# Nanobody changes against an Enterobacterales phage protein

The starting design was a nanobody (VHH) that rested all three CDR loops on the helices and connecting loops of its target, a phage protein from Enterobacterales.

Target: MSNQSIKQVVKAMCEATAGGREAMAGALGLSLTSFNNKLYEKNGCRSFDLNELLAMQDISKTVLFAEFVARESNRLLVDRISPAELDETELFVLRSGVDEMQGRLALFMKDSLADGVIDNEEEQKIKMMLDGLISQIRTFMNAFVSLHQKRN

Starting design: ELQLVESGGGLVQAGGSLTVSCAASGFSLRYFAMGWSRQAPGKERELVAGITRYGSTYYADTVKGRFTISRDNAKNTLYLQMNSLKPEDTAMYYCARLSYSRNFYGYFDYWGQGTQVTVSG

This is the structural model for those sequences.
Amino acid sequence: MSNQSIKQVVKAMCEATAGGREAMAGALGLSLTSFNNKLYEKNGCRSFDLNELLAMQDISKTVLFAEFVARESNRLLVDRISPAELDETELFVLRSGVDEMQGRLALFMKDSLADGVIDNEEEQKIKMMLDGLISQIRTFMNAFVSLHQKRN
Amino acid sequence: ELQLVESGGGLVQAGGSLTVSCAASGFSLRYFAMGWSRQAPGKERELVAGITRYGSTYYADTVKGRFTISRDNAKNTLYLQMNSLKPEDTAMYYCARLSYSRNFYGYFDYWGQGTQVTVSG
Repeated sequence: MSNQSIKQVVKAMCEATAGGREAMAGALGLSLTSFNNKLYEKNGCRSFDLNELLAMQDISKTVLFAEFVARESNRLLVDRISPAELDETELFVLRSGVDEMQGRLALFMKDSLADGVIDNEEEQKIKMMLDGLISQIRTFMNAFVSLHQKRN
Repeated sequence: ELQLVESGGGLVQAGGSLTVSCAASGFSLRYFAMGWSRQAPGKERELVAGITRYGSTYYADTVKGRFTISRDNAKNTLYLQMNSLKPEDTAMYYCARLSYSRNFYGYFDYWGQGTQVTVSG
């Protein structure tokens, strides 16, 4: 199960990268054939090591690998905020995102209760949406504190 | 290779509607938060709308209720539907990609060339 998930993550990082899998392979110093052998663990090749996975994440400009690790460890991923990267427009956008996610969750819970029961699939979706909302709230609060810290 | 190409801008009368679009090529936009920024003559660039990978949206107060951002991942295209347009909406509209972000916090790492929207009236 976990091997299938990491394969999907590597494929997603390739899809996020300009030039796709071929460009990703080149960026790692691999031929496309060598890359595919690592991805599918063929011809005696081992899968990607940690440094390669971290490099692919950086090359793709995503946090897809970090999200995978957090999900597999039953943990939340929360963005760290640098004061140098923050302004009032970005803080407002983060707050708006919290309001949006909260509204979506409330609507889904209302719709899920329309038949008086919450099935297993609905329960899992509620948990996923709640985890996303909590992560967004933490990100906003960290950003809010960072922006207004050390003001006289 | 990586490209964001805006289109659909033009001249429209106040109160009218216009849809601008942004075709992404060279990468799959589904893995990024995306946004629309605008810059009017003599004004600073303003983020007017954003959309996360999960579909959560953001709108600036100046456009809320009038503009709708959406994306079509199958067509690799981002849209901005603009209704009830006002002369102050006149600006160059840019499609932008946010990197390293699960939400709208981050920095734009790539922009398109923009499409001009002019509202007369």

Binder Tyr31 and Phe32 lay against target Ala16, while binder Tyr100 paired its backbone with that of target Lys61. Binder Arg53 and Arg102 both formed salt bridges with target Glu67.

All structures and binding effects here were computed, and none is an experimental finding. Numbering is sequential along each chain, not by an antibody scheme. Each mutant changed the current lead, the best binder so far, and was kept only where stated.

## Leu for Arg102, Tyr for Asn103

Leucine in place of Arg102 with tyrosine in place of Asn103, versus the starting design: predicted to be far weaker. The arginine's salt bridge had been backed by hydrogen bonds to target Leu77 and Ser135, and the asparagine had bonded to target Asp79. Leucine's side chain cannot make such polar links, but the mutant could not be placed reliably.

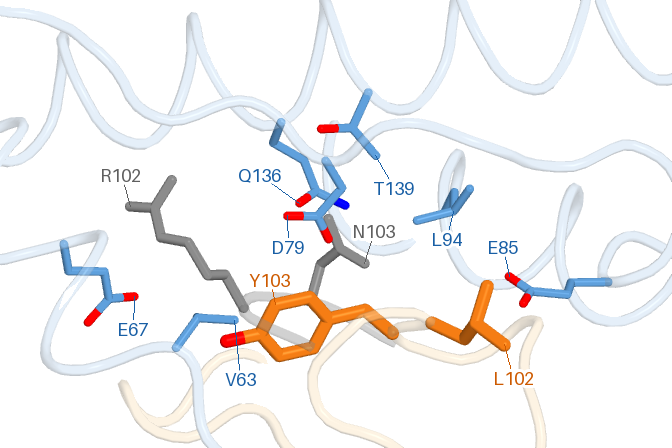
Leu102 and Tyr103 overlaid on the earlier pose near target Glu67 and Asp79, with old side chains gray, new ones orange and target residues blue. Only one of the repeated predictions is pictured each time, with dashes for its possible hydrogen bonds; some don't hold up in repeat predictions, and the text doesn't count them.

## Tyr for Gly50, Lys for Gly106

In silico, tyrosine in place of Gly50 and lysine in place of Gly106 raised affinity, and this mutant became the current lead. Neither glycine had made steady contact. Now the tyrosine lay against target Phe92 and Ser96, and the lysine formed a salt bridge with target Asp79. Either or both could explain the gain. The binder also shifted: its Tyr100 gave up hydrogen bonds to target Asp58 and settled onto target Thr62 and Val63.

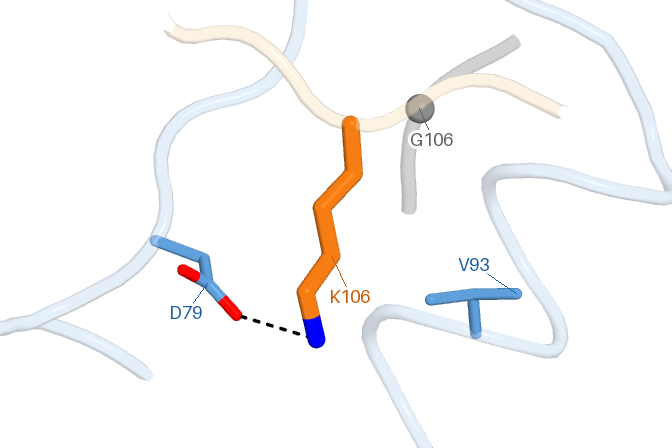
Lysine in place of Gly106, with target Asp79 and Val93.

## Leu for Tyr100, Ile for Asp109

When leucine in place of Tyr100 and isoleucine in place of Asp109 were introduced, predicted binding was greatly weakened. In the current lead, the tyrosine hydrogen-bonded to target Asp79 and the aspartate paired with target Lys61. Both replacements were nonpolar, and no dependable pose emerged.

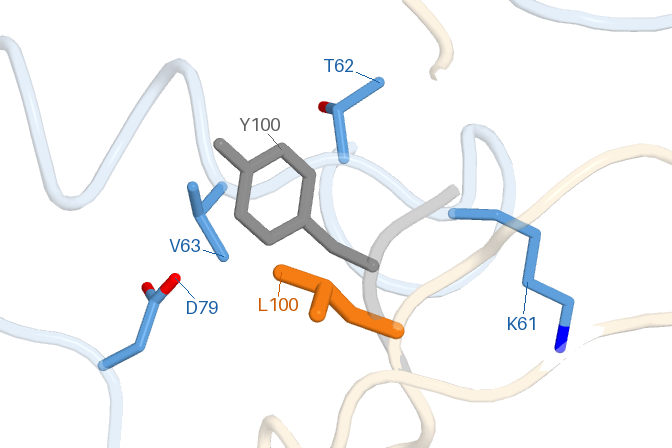
Leucine in place of Tyr100, with target Lys61, Thr62, Val63 and Asp79.

## Ile for Tyr100, Thr for Phe108

The binder with isoleucine in place of Tyr100 and threonine in place of Phe108 was expected to bind far less avidly than the current lead. The phenylalanine had covered target Thr89 and Val93. Removing two rings probably cost packing on separate patches, although the mutant's position was uncertain.

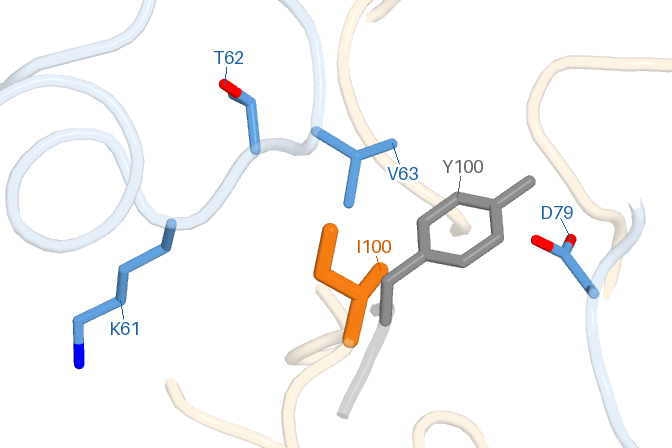
Isoleucine in place of Tyr100, with target Thr62 and Val63.

## Leu for Arg102, Gly for Lys106

Leucine in place of Arg102 with glycine in place of Lys106, versus the current lead: much weaker by prediction. In the shifted pose, the arginine had paired with target Asp58 and the lysine with target Asp79. Losing both positive charges may explain why no convincing complex was found.

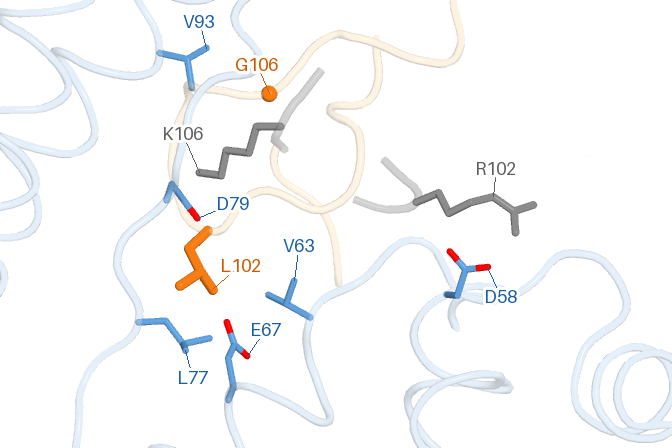
Leu102 and Gly106 overlaid on the earlier pose, with target Asp58 and Asp79.

## Arg for Phe27, Tyr for Leu98

In silico, arginine in place of Phe27 and tyrosine in place of Leu98 sharply lowered affinity. The old residues had only grazed the target, whereas the arginine lay along target Ala16 to Ala18 and the tyrosine hydrogen-bonded to target Glu90. These added contacts did not explain the loss.

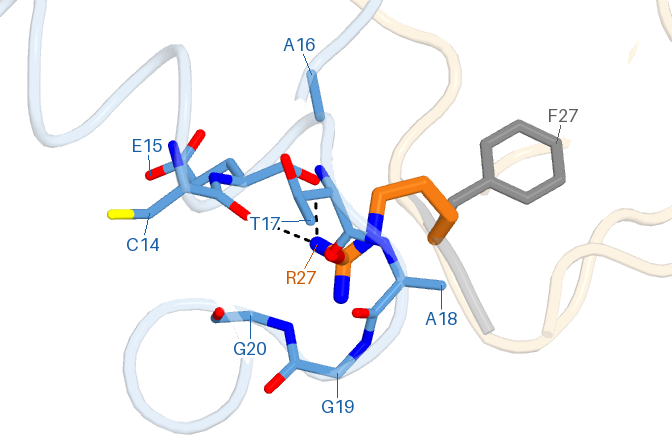
Arginine in place of Phe27, with target Ala16, Thr17 and Ala18.

## Asn for Ser28, Gly for Arg102

With asparagine in place of Ser28 and glycine in place of Arg102, modelled binding was severely weakened. The serine had shared a backbone hydrogen bond with target Glu15. Glycine removed the charge facing target Asp58 and may have loosened CDR3, but the new contacts could not be established.

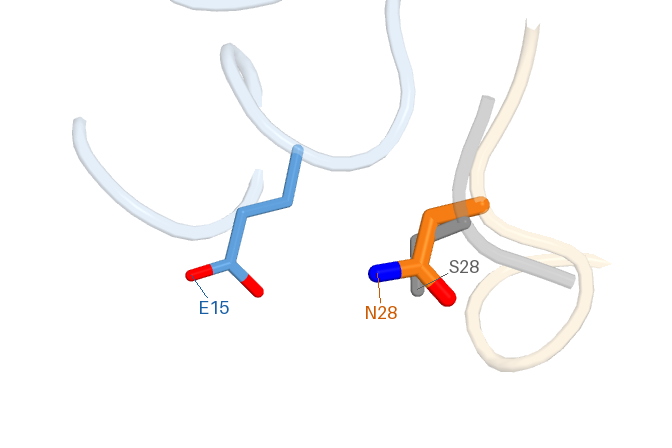
Asparagine in place of Ser28, with target Glu15.

## Met for Tyr59, Thr for Tyr105

The mutant with methionine in place of Tyr59 and threonine in place of Tyr105 was predicted to bind less avidly than the current lead. Binder position 59 hardly met the target either way. Tyr105 had spanned target Arg80, Ile81 and Ser82, while the short threonine reached only Ser82, the likelier source of the loss.

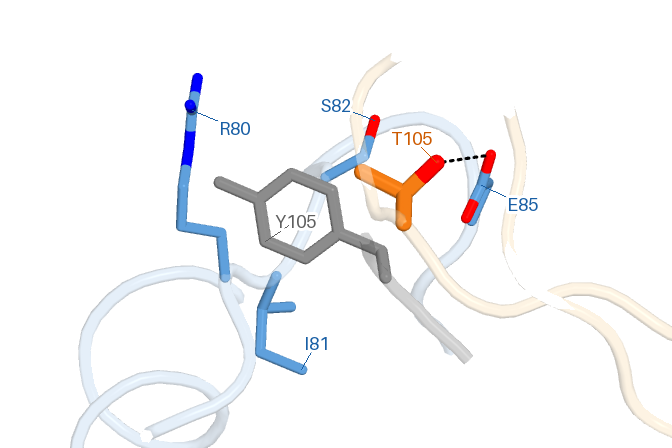
Threonine in place of Tyr105, with target Arg80, Ile81 and Ser82.

## Asn for Thr52, His for Arg53

Asparagine in place of Thr52 with histidine in place of Arg53, versus the current lead: computed to be weaker. The asparagine lost threonine's contact with target Glu100. Histidine, usually uncharged, met target Glu67 with packing and a hydrogen bond, perhaps a poor exchange for arginine's salt bridge.

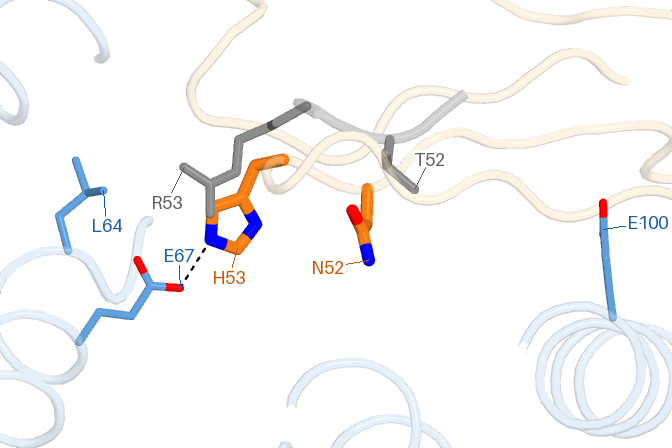
Asn52 and His53 in place of threonine and arginine, with target Glu67 and Glu100.

## Asp for Ser99, Phe for Tyr100

In silico, aspartate in place of Ser99 and phenylalanine in place of Tyr100 lowered affinity greatly. The serine had rested on target Lys61, and the tyrosine had bonded to target Asp79. The missing hydroxyl or the added charge might have been responsible, but no trustworthy pose was available to judge from.

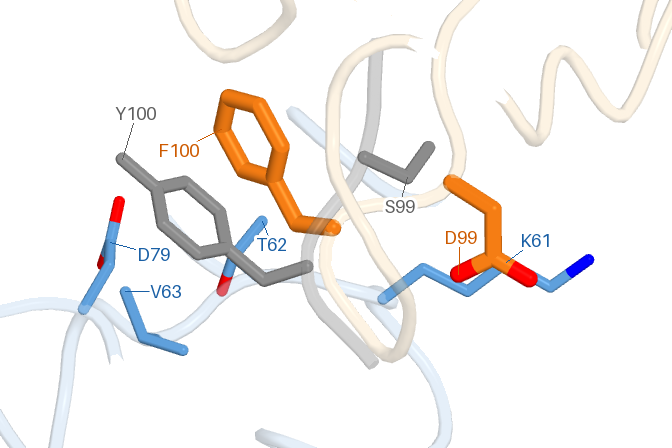
Asp99 and Phe100 in place of serine and tyrosine, with target Lys61 and Asp79.

## Asn for Tyr58, Gln for Tyr105

When asparagine in place of Tyr58 and glutamine in place of Tyr105 were introduced, predicted binding was weakened. Binder position 58 lost its packing on target Phe92 and Asp99, and position 105 left target Arg80 to Ser82. New hydrogen bonds to the target's Gly97 backbone and Glu85 apparently did not make up for the rings.

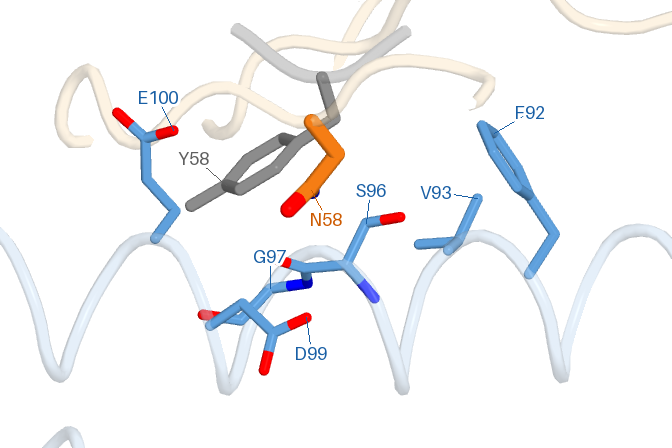
Asparagine in place of Tyr58, with target Phe92, Ser96 and Gly97.

## Ser for Thr52, Phe for Tyr58

The binder with serine in place of Thr52 and phenylalanine in place of Tyr58 was expected to bind more avidly, and it became the current lead. Phenylalanine kept the ring against target Phe92, Ser96 and Asp99 but gave up a hydrogen bond to the backbone of target Glu100. Binder Ser52 and Ser56 both gained hydrogen bonds to that glutamate, which plausibly outweighed the loss.

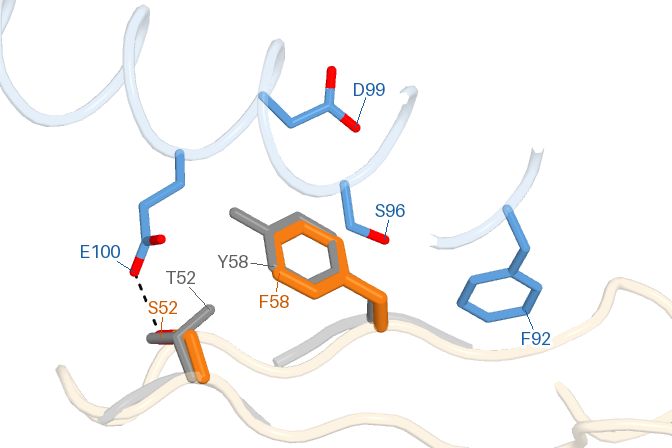
Ser52 and Phe58 in place of threonine and tyrosine, with target Phe92 and Glu100.

## Gln for Phe58, Met for Tyr105

Glutamine in place of Phe58 with methionine in place of Tyr105, versus the current lead: predicted to be far weaker. These positions lost touch with target Asp99 and Pro83, respectively, and binder Ser56 lost its bond to target Glu100. Flexible chains seemed to cover these surfaces less well than flat rings.

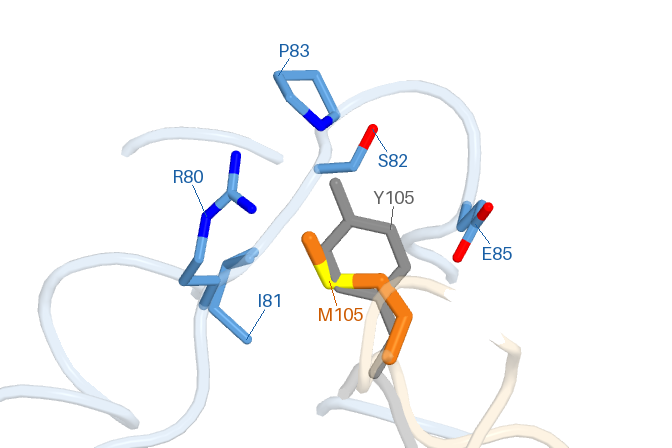
Methionine in place of Tyr105, with target Arg80 to Pro83.

## Ser for Asn103, Gly for Lys106

In silico, serine in place of Asn103 and glycine in place of Lys106 cut affinity steeply. The asparagine had merely brushed target Arg80, so suspicion fell on the lysine's lost salt bridge with target Asp79. How the mutant sat remained unclear.

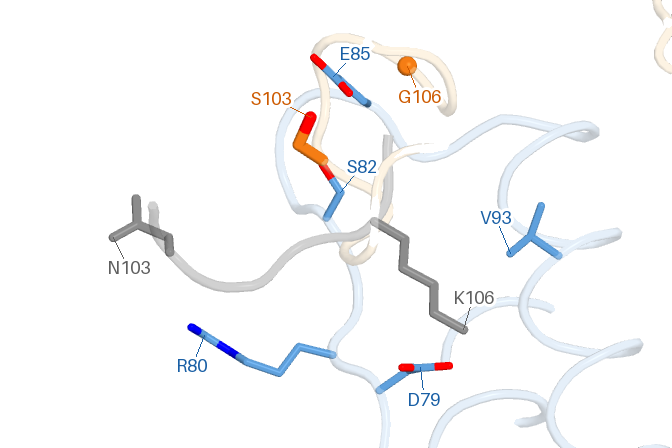
Ser103 and Gly106 overlaid on the earlier pose, with target Asp79 and Arg80.

## Tyr for Phe58, Pro for Ser99

With tyrosine in place of Phe58 and proline in place of Ser99, modelled binding was greatly weakened. The binder shifted, its Tyr58 moving onto target Val93 while its Leu47 and Tyr50 left target Phe92. Proline still touched target Lys61, but since earlier leads had accommodated Tyr58, proline's rigid backbone was the likelier cause.

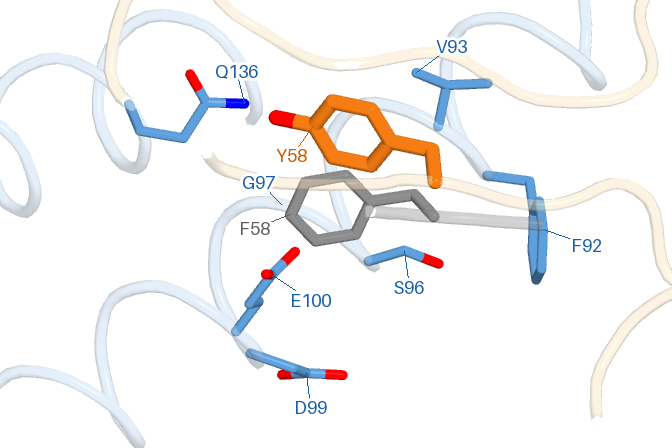
Tyrosine in place of Phe58, with target Phe92, Val93 and Ser96.

## The final design and what the target wants

The best design carried Tyr50, Ser52, Phe58 and Lys106. It was predicted to bind far better than the start, with moderate confidence in its interface.

Final design: ELQLVESGGGLVQAGGSLTVSCAASGFSLRYFAMGWSRQAPGKERELVAYISRYGSTFYADTVKGRFTISRDNAKNTLYLQMNSLKPEDTAMYYCARLSYSRNFYKYFDYWGQGTQVTVSG

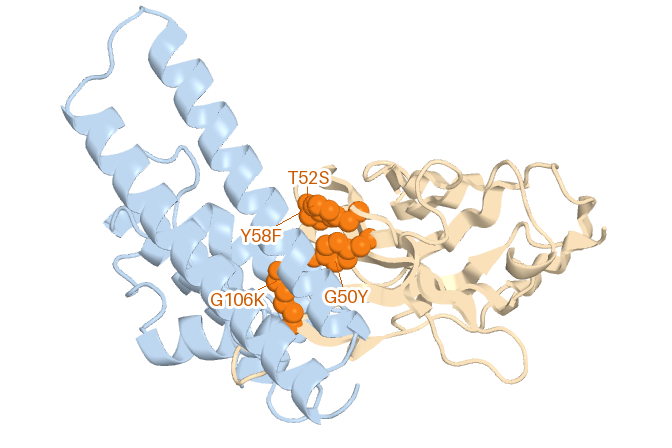
The final complex, with the target pale blue, the binder pale orange and side chains differing from the start as orange spheres.

The predictions favored aromatic rings at several binder positions: Tyr50, Phe58 and Phe108 along the target helix from Thr89 to Asp99, Tyr100 against target Thr62 and Val63, and Tyr105 across the target loop from Arg80 to Pro83. Binder Tyr31 and Phe32 covered target Ala16 but were never varied.

They also favored positive charges, with binder Arg53, Arg102 and Lys106 facing target Glu67, Asp58 and Asp79, respectively, and small hydroxyl side chains at binder positions 52 and 56 beside target Glu100.

The predictions argued against removing those charges, trading the rings at binder positions 58, 100, 105 and 108 for nonaromatic chains, or placing proline or aspartate at 99. Because every mutant carried two changes, each preference at a single position remains an inference.